# Designing a minibinder for a jacalin-like lectin domain

The target is a jacalin-like lectin domain protein from Mycena albidolilacea.

Target sequence: MTLHGGNGGEPFDDGTGGSVRPRLSAIIVRYGWRLDFIQCQYDDGTFTQGHGGEGGQEQVFQLLPDEHIVSISGRSADEVDGIQFTTNTGRQSPYFGGSGGNAFVDPAPQGMRLYSFRGRSAARVDALAPNWV

Starting binder sequence: DPEMDRLLRNYLELARRPEKRQARAANSPGDGDDPPPGGPPEIILPEDTLRRLAEYKRRKAAAA

Predicted complex (target, then binder):
Amino acid sequence: MTLHGGNGGEPFDDGTGGSVRPRLSAIIVRYGWRLDFIQCQYDDGTFTQGHGGEGGQEQVFQLLPDEHIVSISGRSADEVDGIQFTTNTGRQSPYFGGSGGNAFVDPAPQGMRLYSFRGRSAARVDALAPNWV
Amino acid sequence: DPEMDRLLRNYLELARRPEKRQARAANSPGDGDDPPPGGPPEIILPEDTLRRLAEYKRRKAAAA
């Protein structure tokens, strides 16, 4: 499967959950000129591991109870330059990142929603792809 | 209201977790269109939702 970004960093995959799959409730990002960090929160209060480094400013995109993410867009090249989320109700996050790289759009397959991420990271997020469920 | 309880609990958990990072980031001030690093954590929700959460939290405290 194709990741957005490059070949740096170490691989990660937060998976699609087990027999219990809590609802995605928020996405934590840090960013500056590039995407520095990403982590998911779920309705049961659990989190994925954080991926990336300590740089950038932190913002949290919290979902309403009836919301789920249906598209991820952004820009990438050798790393992920930035990312933006779109929900089923049409709400969009701010664009988190800088203006470098090339645009991409990664829409959920019909009837599916974002659960977590896979990719590569080290000091920043080197590559990223959604795990749709 | 169980949905509001969960939303509030998750919101408060998110607001608490960056306190250590917030202290570190306070040395990197920003004044552009972006939220400044080291300020209160910015949790992005619709403005009406933030108002509803604040009122709900106040009512729960008053009902205790």

All structures here are computed, and the effect of each substitution is inferred from prediction rather than measured.

## The binder's first helix and strand

The first mutant changes the binder's Leu7 to Tyr, Asp34 to Glu and Glu42 to Tyr. Leu7 contacts the target's Gln62 and Pro65, Asp34 grazes its Tyr31, and Glu42 hydrogen-bonds to its Gln59 and the Val60 backbone. Given these substitutions, the binder is predicted to bind far worse than the parent sequence, meaning the best design so far. No reliable pose emerges, so none can be singled out, and all are dropped.

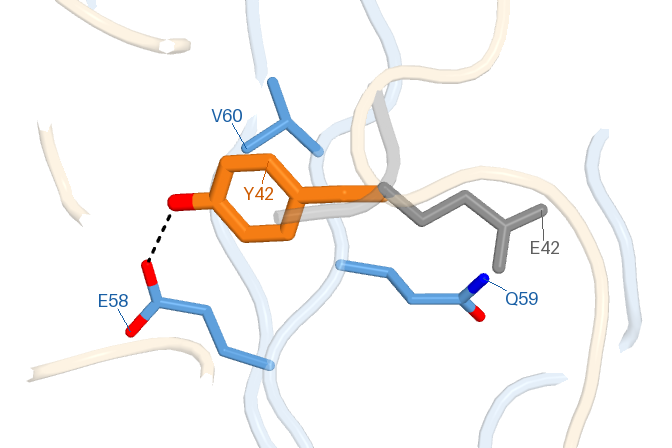
Glu42 to Tyr beside the target's Glu58, Gln59 and Val60, with the old side chain gray, the new one orange and target residues blue. In every panel, a dashed line is a polar contact in that particular model; a bond that most other predictions lack is treated as absent in the text.

Next, Arg24 becomes Glu. The arginine, in the first helix, only brushes the target's Glu54. The predicted effect is that binding gets stronger, and this mutant becomes the parent sequence. Glu24 makes no lasting target contact, but the backbones of binder Pro40 and Pro41 gain hydrogen bonds to the target's Gln59, while a few other contacts lapse. The benefit may be indirect, perhaps from easing repulsion within an arginine-rich helix.

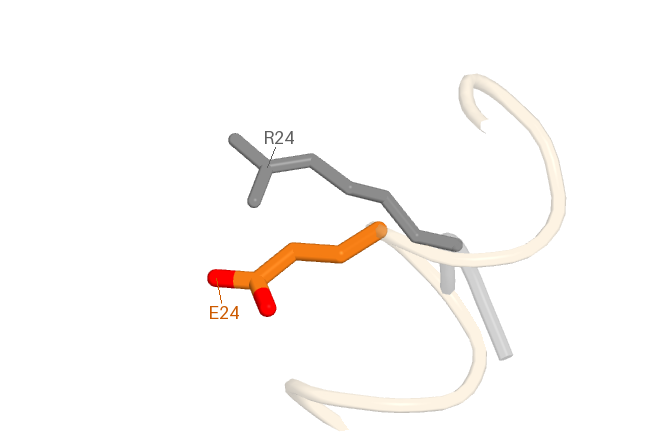
Arg24 to Glu, with the old binder laid onto the new pose and no target residue near enough to draw.

Now Leu14 is changed to Phe. This helix leucine nestles among the target's Ala26, Ile28, Gln41, Val60 and Gln62. The variant shows far poorer predicted binding and is discarded. The model cannot place it with confidence; a rigid aromatic ring is probably too large for the site.

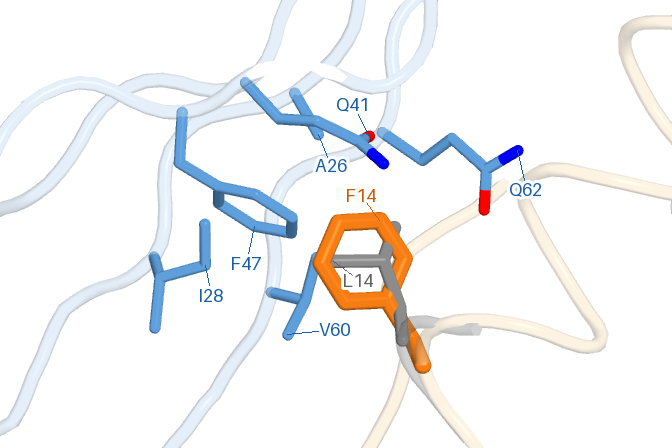
Leu14 to Phe among the target's Ala26, Ile28, Gln41, Phe47, Val60 and Gln62.

Pro18 to Val alters a helix residue with no consistent target contact. It is predicted to leave an about equally good binder, so the parent sequence stays. Val18 lightly touches the target's Glu58 and Val60, apparently burying too little surface to matter.

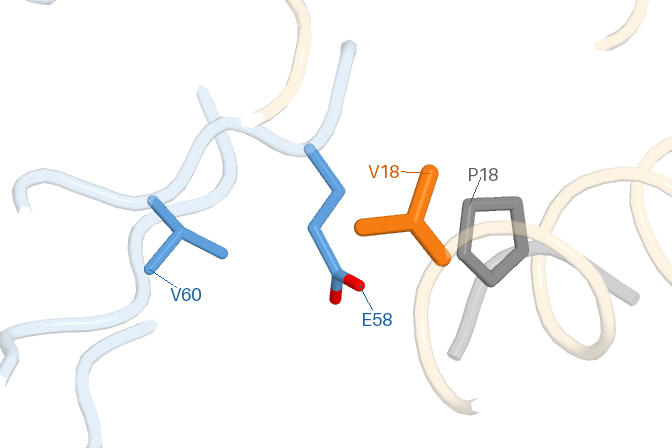
Pro18 to Val near the target's Glu58 and Val60.

## The long loop and the adjoining helix

The next mutant combines Arg17 to Asn, Pro35 to Glu and Pro40 to Gly. Arg17 lies against the target's Ile28, hydrogen-bonds to its Gln39 and forms a salt bridge with its Glu58. In the loop, Pro35 rests on target Gln57, and Pro40 on target Gln59 and Pro94. With these changes the binder is expected to bind far worse, and none is kept. The pose shifts, and all three new residues lose steady contact. Asparagine lacks arginine's reach and charge, and removing prolines may loosen the loop, but these effects cannot be separated.

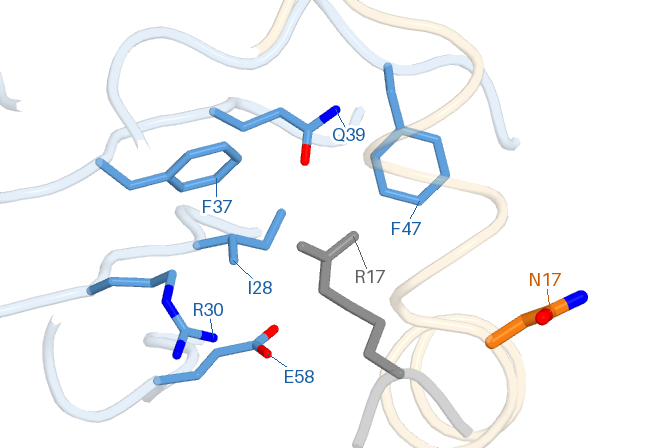
Arg17 to Asn with the target's Ile28, Arg30, Gln39 and Glu58 among the residues drawn.

Asp33 to Asn removes a charge from the loop. The aspartate hydrogen-bonds to the target backbone from Gly32 to Arg34, close to the like-charged target Asp36. The expected effect is that binding gets neither stronger nor weaker, and the parent sequence stands. Asn33 hydrogen-bonds to Asp36 but loses the bond to Gly32, so gain and loss may cancel.

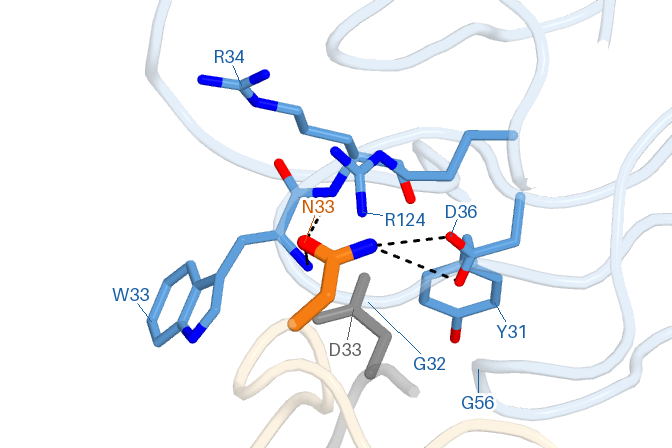
Asp33 to Asn beside the target's Gly32, Trp33, Arg34 and Asp36.

Pro18 to Val and Asp33 to Asn now return together with Ile43 to Val. Pro18 has no regular partner, Asp33 holds the target's Gly32 to Arg34 backbone, and Ile43, in the strand, sits on target Val60. The variant shows better predicted binding, and all three pass into the parent sequence. Val43 touches both Val60 and Gln62 of the target, Val18 grazes its Glu58 and Val60, and binder Asp34 takes over Asp33's backbone bonds. Since the first two substitutions were neutral alone, the gain may come from the smaller strand residue or from the combination.

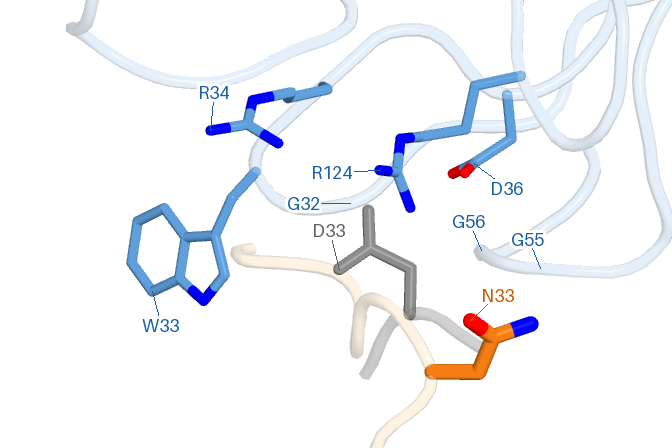
Asp33 to Asn with the target's Gly32, Trp33, Gly55 and Arg124 among the residues drawn.

Val18, which just reaches the target's Glu58 and Val60, is then changed to Arg. This is predicted to leave a much weaker binder, so valine stays. Arg18 only skims Glu58 despite their opposite charges. Some polar contacts appear elsewhere, but binder Arg17 leaves target Ile28, and binder Arg21 loses its bond to target Gly56. A long, charged side chain here may disturb the neighboring arginines.

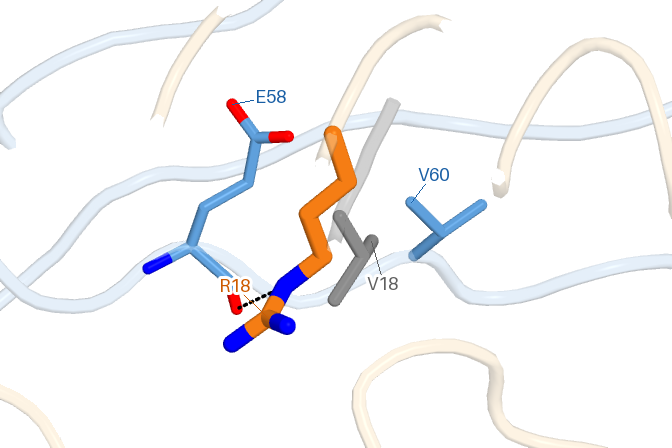
Val18 to Arg near the target's Glu58 and Val60.

Pro35 to Tyr replaces a loop residue in faint contact with the target's Gly32 and Trp33. Given this substitution, the binder is predicted to bind no differently, and the change is not adopted. Tyr35 leans on Trp33, but binder Asp34 slips off Gly32, so the aromatic contact may simply replace another.

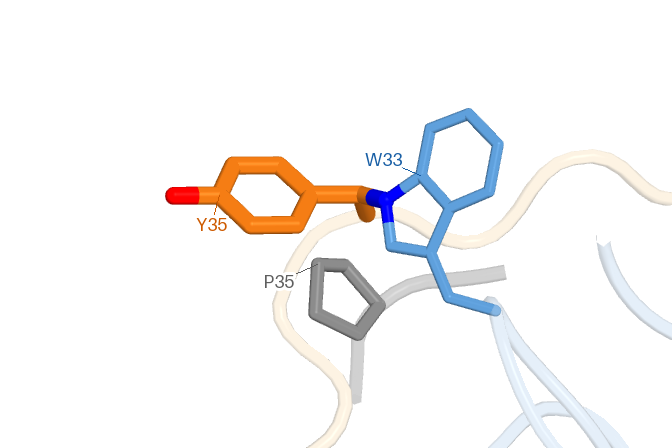
Pro35 to Tyr against the target's Trp33.

## Along the target's strand from Gln57 to Gln62

This mutant carries Val18 to Leu, Pro41 to Ile and Ile44 to Lys. Val18 grazes the target's Glu58 and Val60, and Pro41 rests on its Gln57. Ile44 covers target Gln59, Phe61, Pro94 and Phe96, while its backbone pairs with Val60 and Gln62. The computed effect is that binding gets far weaker, and the mutant is rejected. No dependable pose is found. A charged lysine on that largely nonpolar patch is a plausible cause, though it is not tested alone.

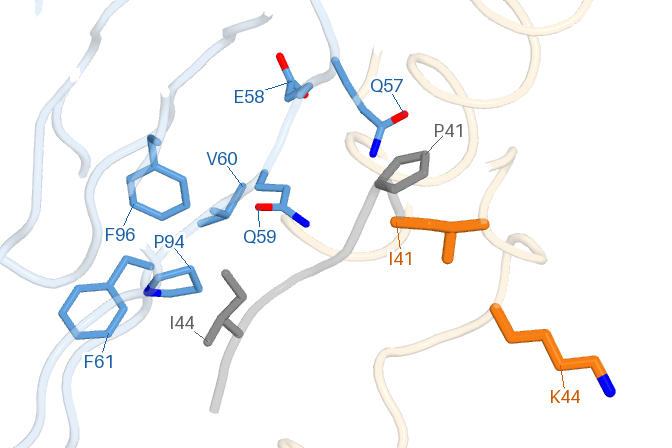
Ile44 to Lys and Pro41 to Ile, laid onto the earlier design's pose, by the target's Gln57 to Phe61, Pro94 and Phe96.

Next come Val18 to Ala, Arg21 to Ile and Pro37 to Ala. Arg21 forms a salt bridge with the target's Glu54, bonds to the backbone of its Glu54 and Gly56, and lies along its Arg30 and Glu58. Val18 touches target Glu58 and Val60 lightly, as Pro37 does target Tyr31 and Gly32. The variant shows poorer predicted binding and is set aside. Ala18 still grazes Glu58, Ala37 loses contact, and Ile21 retains only packing on Glu58. Isoleucine cannot supply arginine's polar bonds, which may account for part of the loss.

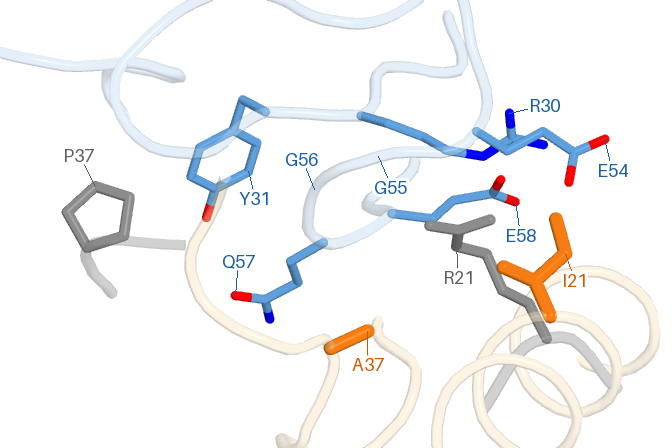
Arg21 to Ile and Pro37 to Ala near the target's Arg30, Tyr31 and Glu54 to Glu58.

Another mutant changes Gly39 to Pro, Val43 back to Ile and Ile44 to Tyr. Gly39 bonds through its backbone to target Gln57, Val43 touches target Val60 and Gln62, and Ile44 covers the patch around target Phe61. Together they are predicted to leave a weaker binder, so the parent sequence holds. Pro39 keeps its bond, Ile43 loses Gln62, and Tyr44 keeps the old contacts while adding a hydrogen bond to target Gln59. These small differences do not clearly explain the decline.

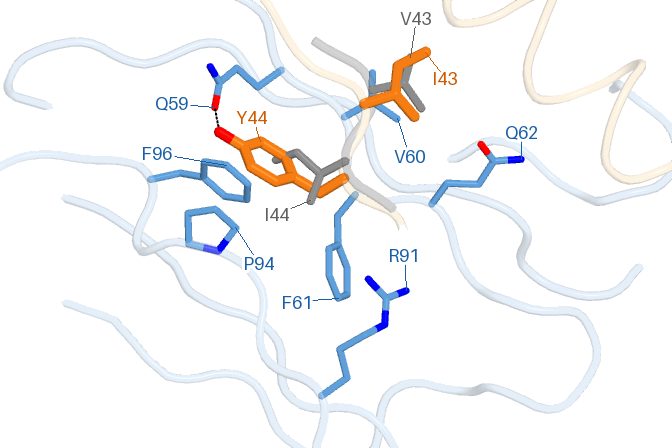
Ile44 to Tyr and Val43 to Ile beside the target's Gln59 to Gln62, Arg91, Pro94 and Phe96.

## The contact face of the first helix

Glu3, near the binder's N-terminus, rests on the target's Pro65. If the binder is given Arg here, it is expected to bind about the same, so Glu3 remains. Arg3 keeps that contact and adds a salt bridge to target Asp66. Such pairs at an interface's rim often contribute little, because water competes for both charges.

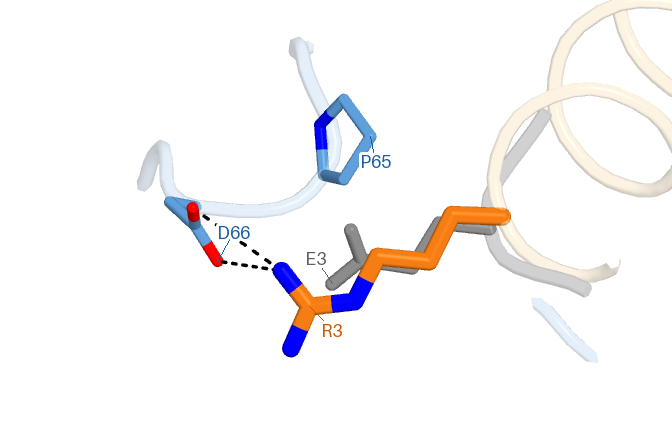
Glu3 to Arg near the target's Pro65 and Asp66.

Leu14 to Val shortens the side chain that now contacts the target's Ile28, Gln41, Phe47, Val60 and Gln62. The predicted effect is that binding gets much weaker, and leucine is retained. Val14 reaches only Val60. It probably leaves the site underfilled, so being nonpolar is not enough.

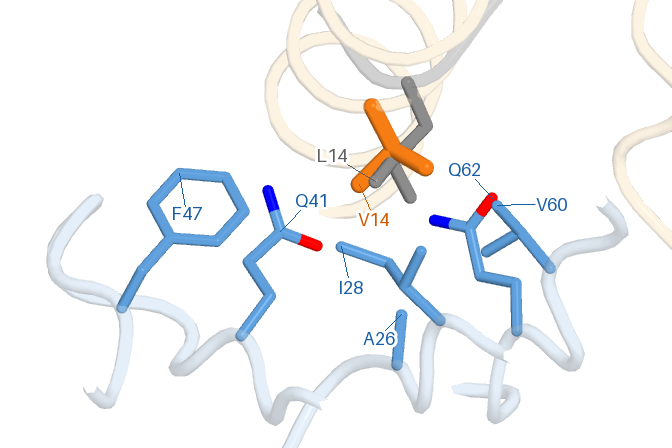
Leu14 to Val among the target's Ala26, Ile28, Gln41, Phe47, Val60 and Gln62.

Leu14 to Asp puts a charge among those same target residues. The variant shows far poorer predicted binding and is dropped. Asp14 hydrogen-bonds to the target's Gln41 and Gln62 and touches its Val60, but loses Ile28 and Phe47, and other helix contacts loosen. The new bonds probably cannot repay lost packing and the cost of burying a charge.

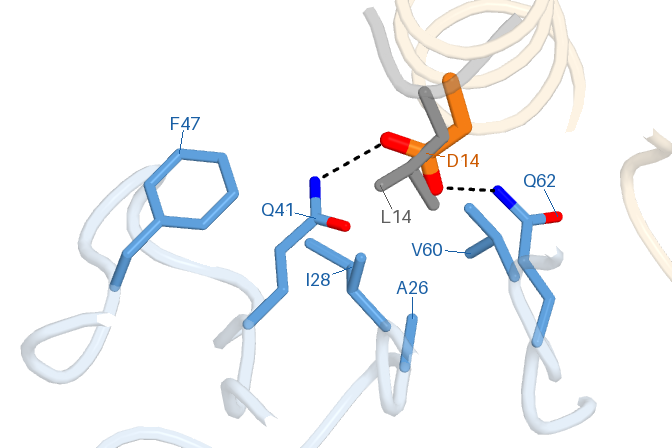
Leu14 to Asp among the target's Ala26, Ile28, Gln41, Phe47, Val60 and Gln62.

Leu14 to Phe reappears with Asp34 to Thr and Leu45 to Ile. Leu14 fills the site between target Ile28 and Val60, Asp34 bonds to the target backbone from Gly32 to Arg34, and Leu45 lies on target Gln62. These substitutions are predicted to leave a far weaker binder, and none is carried forward. The pose is again unresolved. Phe14 alone did as much earlier, so little can be learned about the other two.

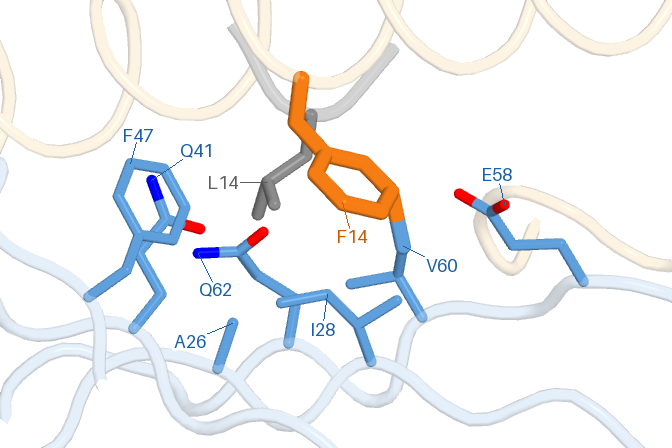
Leu14 to Phe with the target's Ile28, Phe47, Val60 and Gln62 among the residues drawn.

Glu13 to Ile, Ala25 to Arg and Pro37 to Gly form the next mutant. Glu13 lies on the target's Phe47, Ala25 has no lasting partner, and Pro37 grazes target Tyr31 and Gly32. Given these substitutions, the binder is predicted to bind better, and it becomes the parent sequence. Ile13 stays on Phe47, Arg25 hydrogen-bonds to the backbone of target Glu54, and Gly37 makes no steady contact. A nonpolar partner for the aromatic ring and an added polar bond could both help, but neither is isolated.

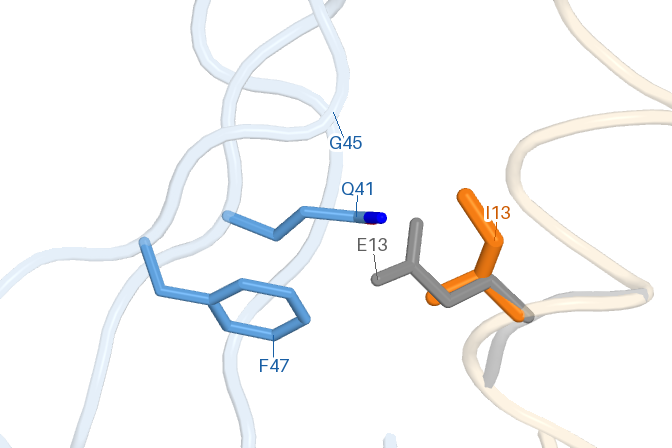
Glu13 to Ile near the target's Gln41, Gly45 and Phe47.

## The whole interface

That last mutant is the best design overall. It carries Glu13 to Ile, Pro18 to Val, Arg24 to Glu, Ala25 to Arg, Asp33 to Asn, Pro37 to Gly and Ile43 to Val. Its interface is confidently modelled, and it is predicted to bind far better than the starting binder.

Final binder sequence: DPEMDRLLRNYLILARRVEKRQAERANSPGDGNDPPGGGPPEVILPEDTLRRLAEYKRRKAAAA

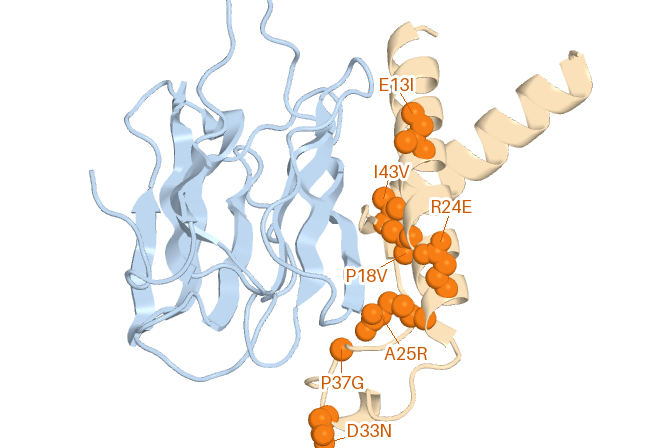
The final complex, with the target pale blue, the binder pale orange and side chains that differ from the start as orange spheres.

The predictions favor a binder that meets this target with a helix and a short strand. The clearest requirement is leucine at binder position 14, among the target's Ile28, Gln41, Phe47, Val60 and Gln62; larger, smaller and charged replacements all fare far worse. Beside it, isoleucine at 13 appears to suit target Phe47. The binder's strand pairs its backbone with target Val60 and Gln62, with valine at 43 and isoleucine at 44 covering the surface from Val60 to the nonpolar patch at Phe96. Long, positive side chains at 17, 21 and 25 suit the acidic region around target Glu54 and Glu58. Apart from position 14, these preferences rest on combined substitutions and are less certain.

The predictions also favor glutamate over arginine at binder position 24, and a compact residue rather than arginine at 18. Lysine and tyrosine at 44 appear only in poorer mutants and are best treated with caution. Extra peripheral contacts from positions 3, 33 or 35 bring no predicted gain on their own.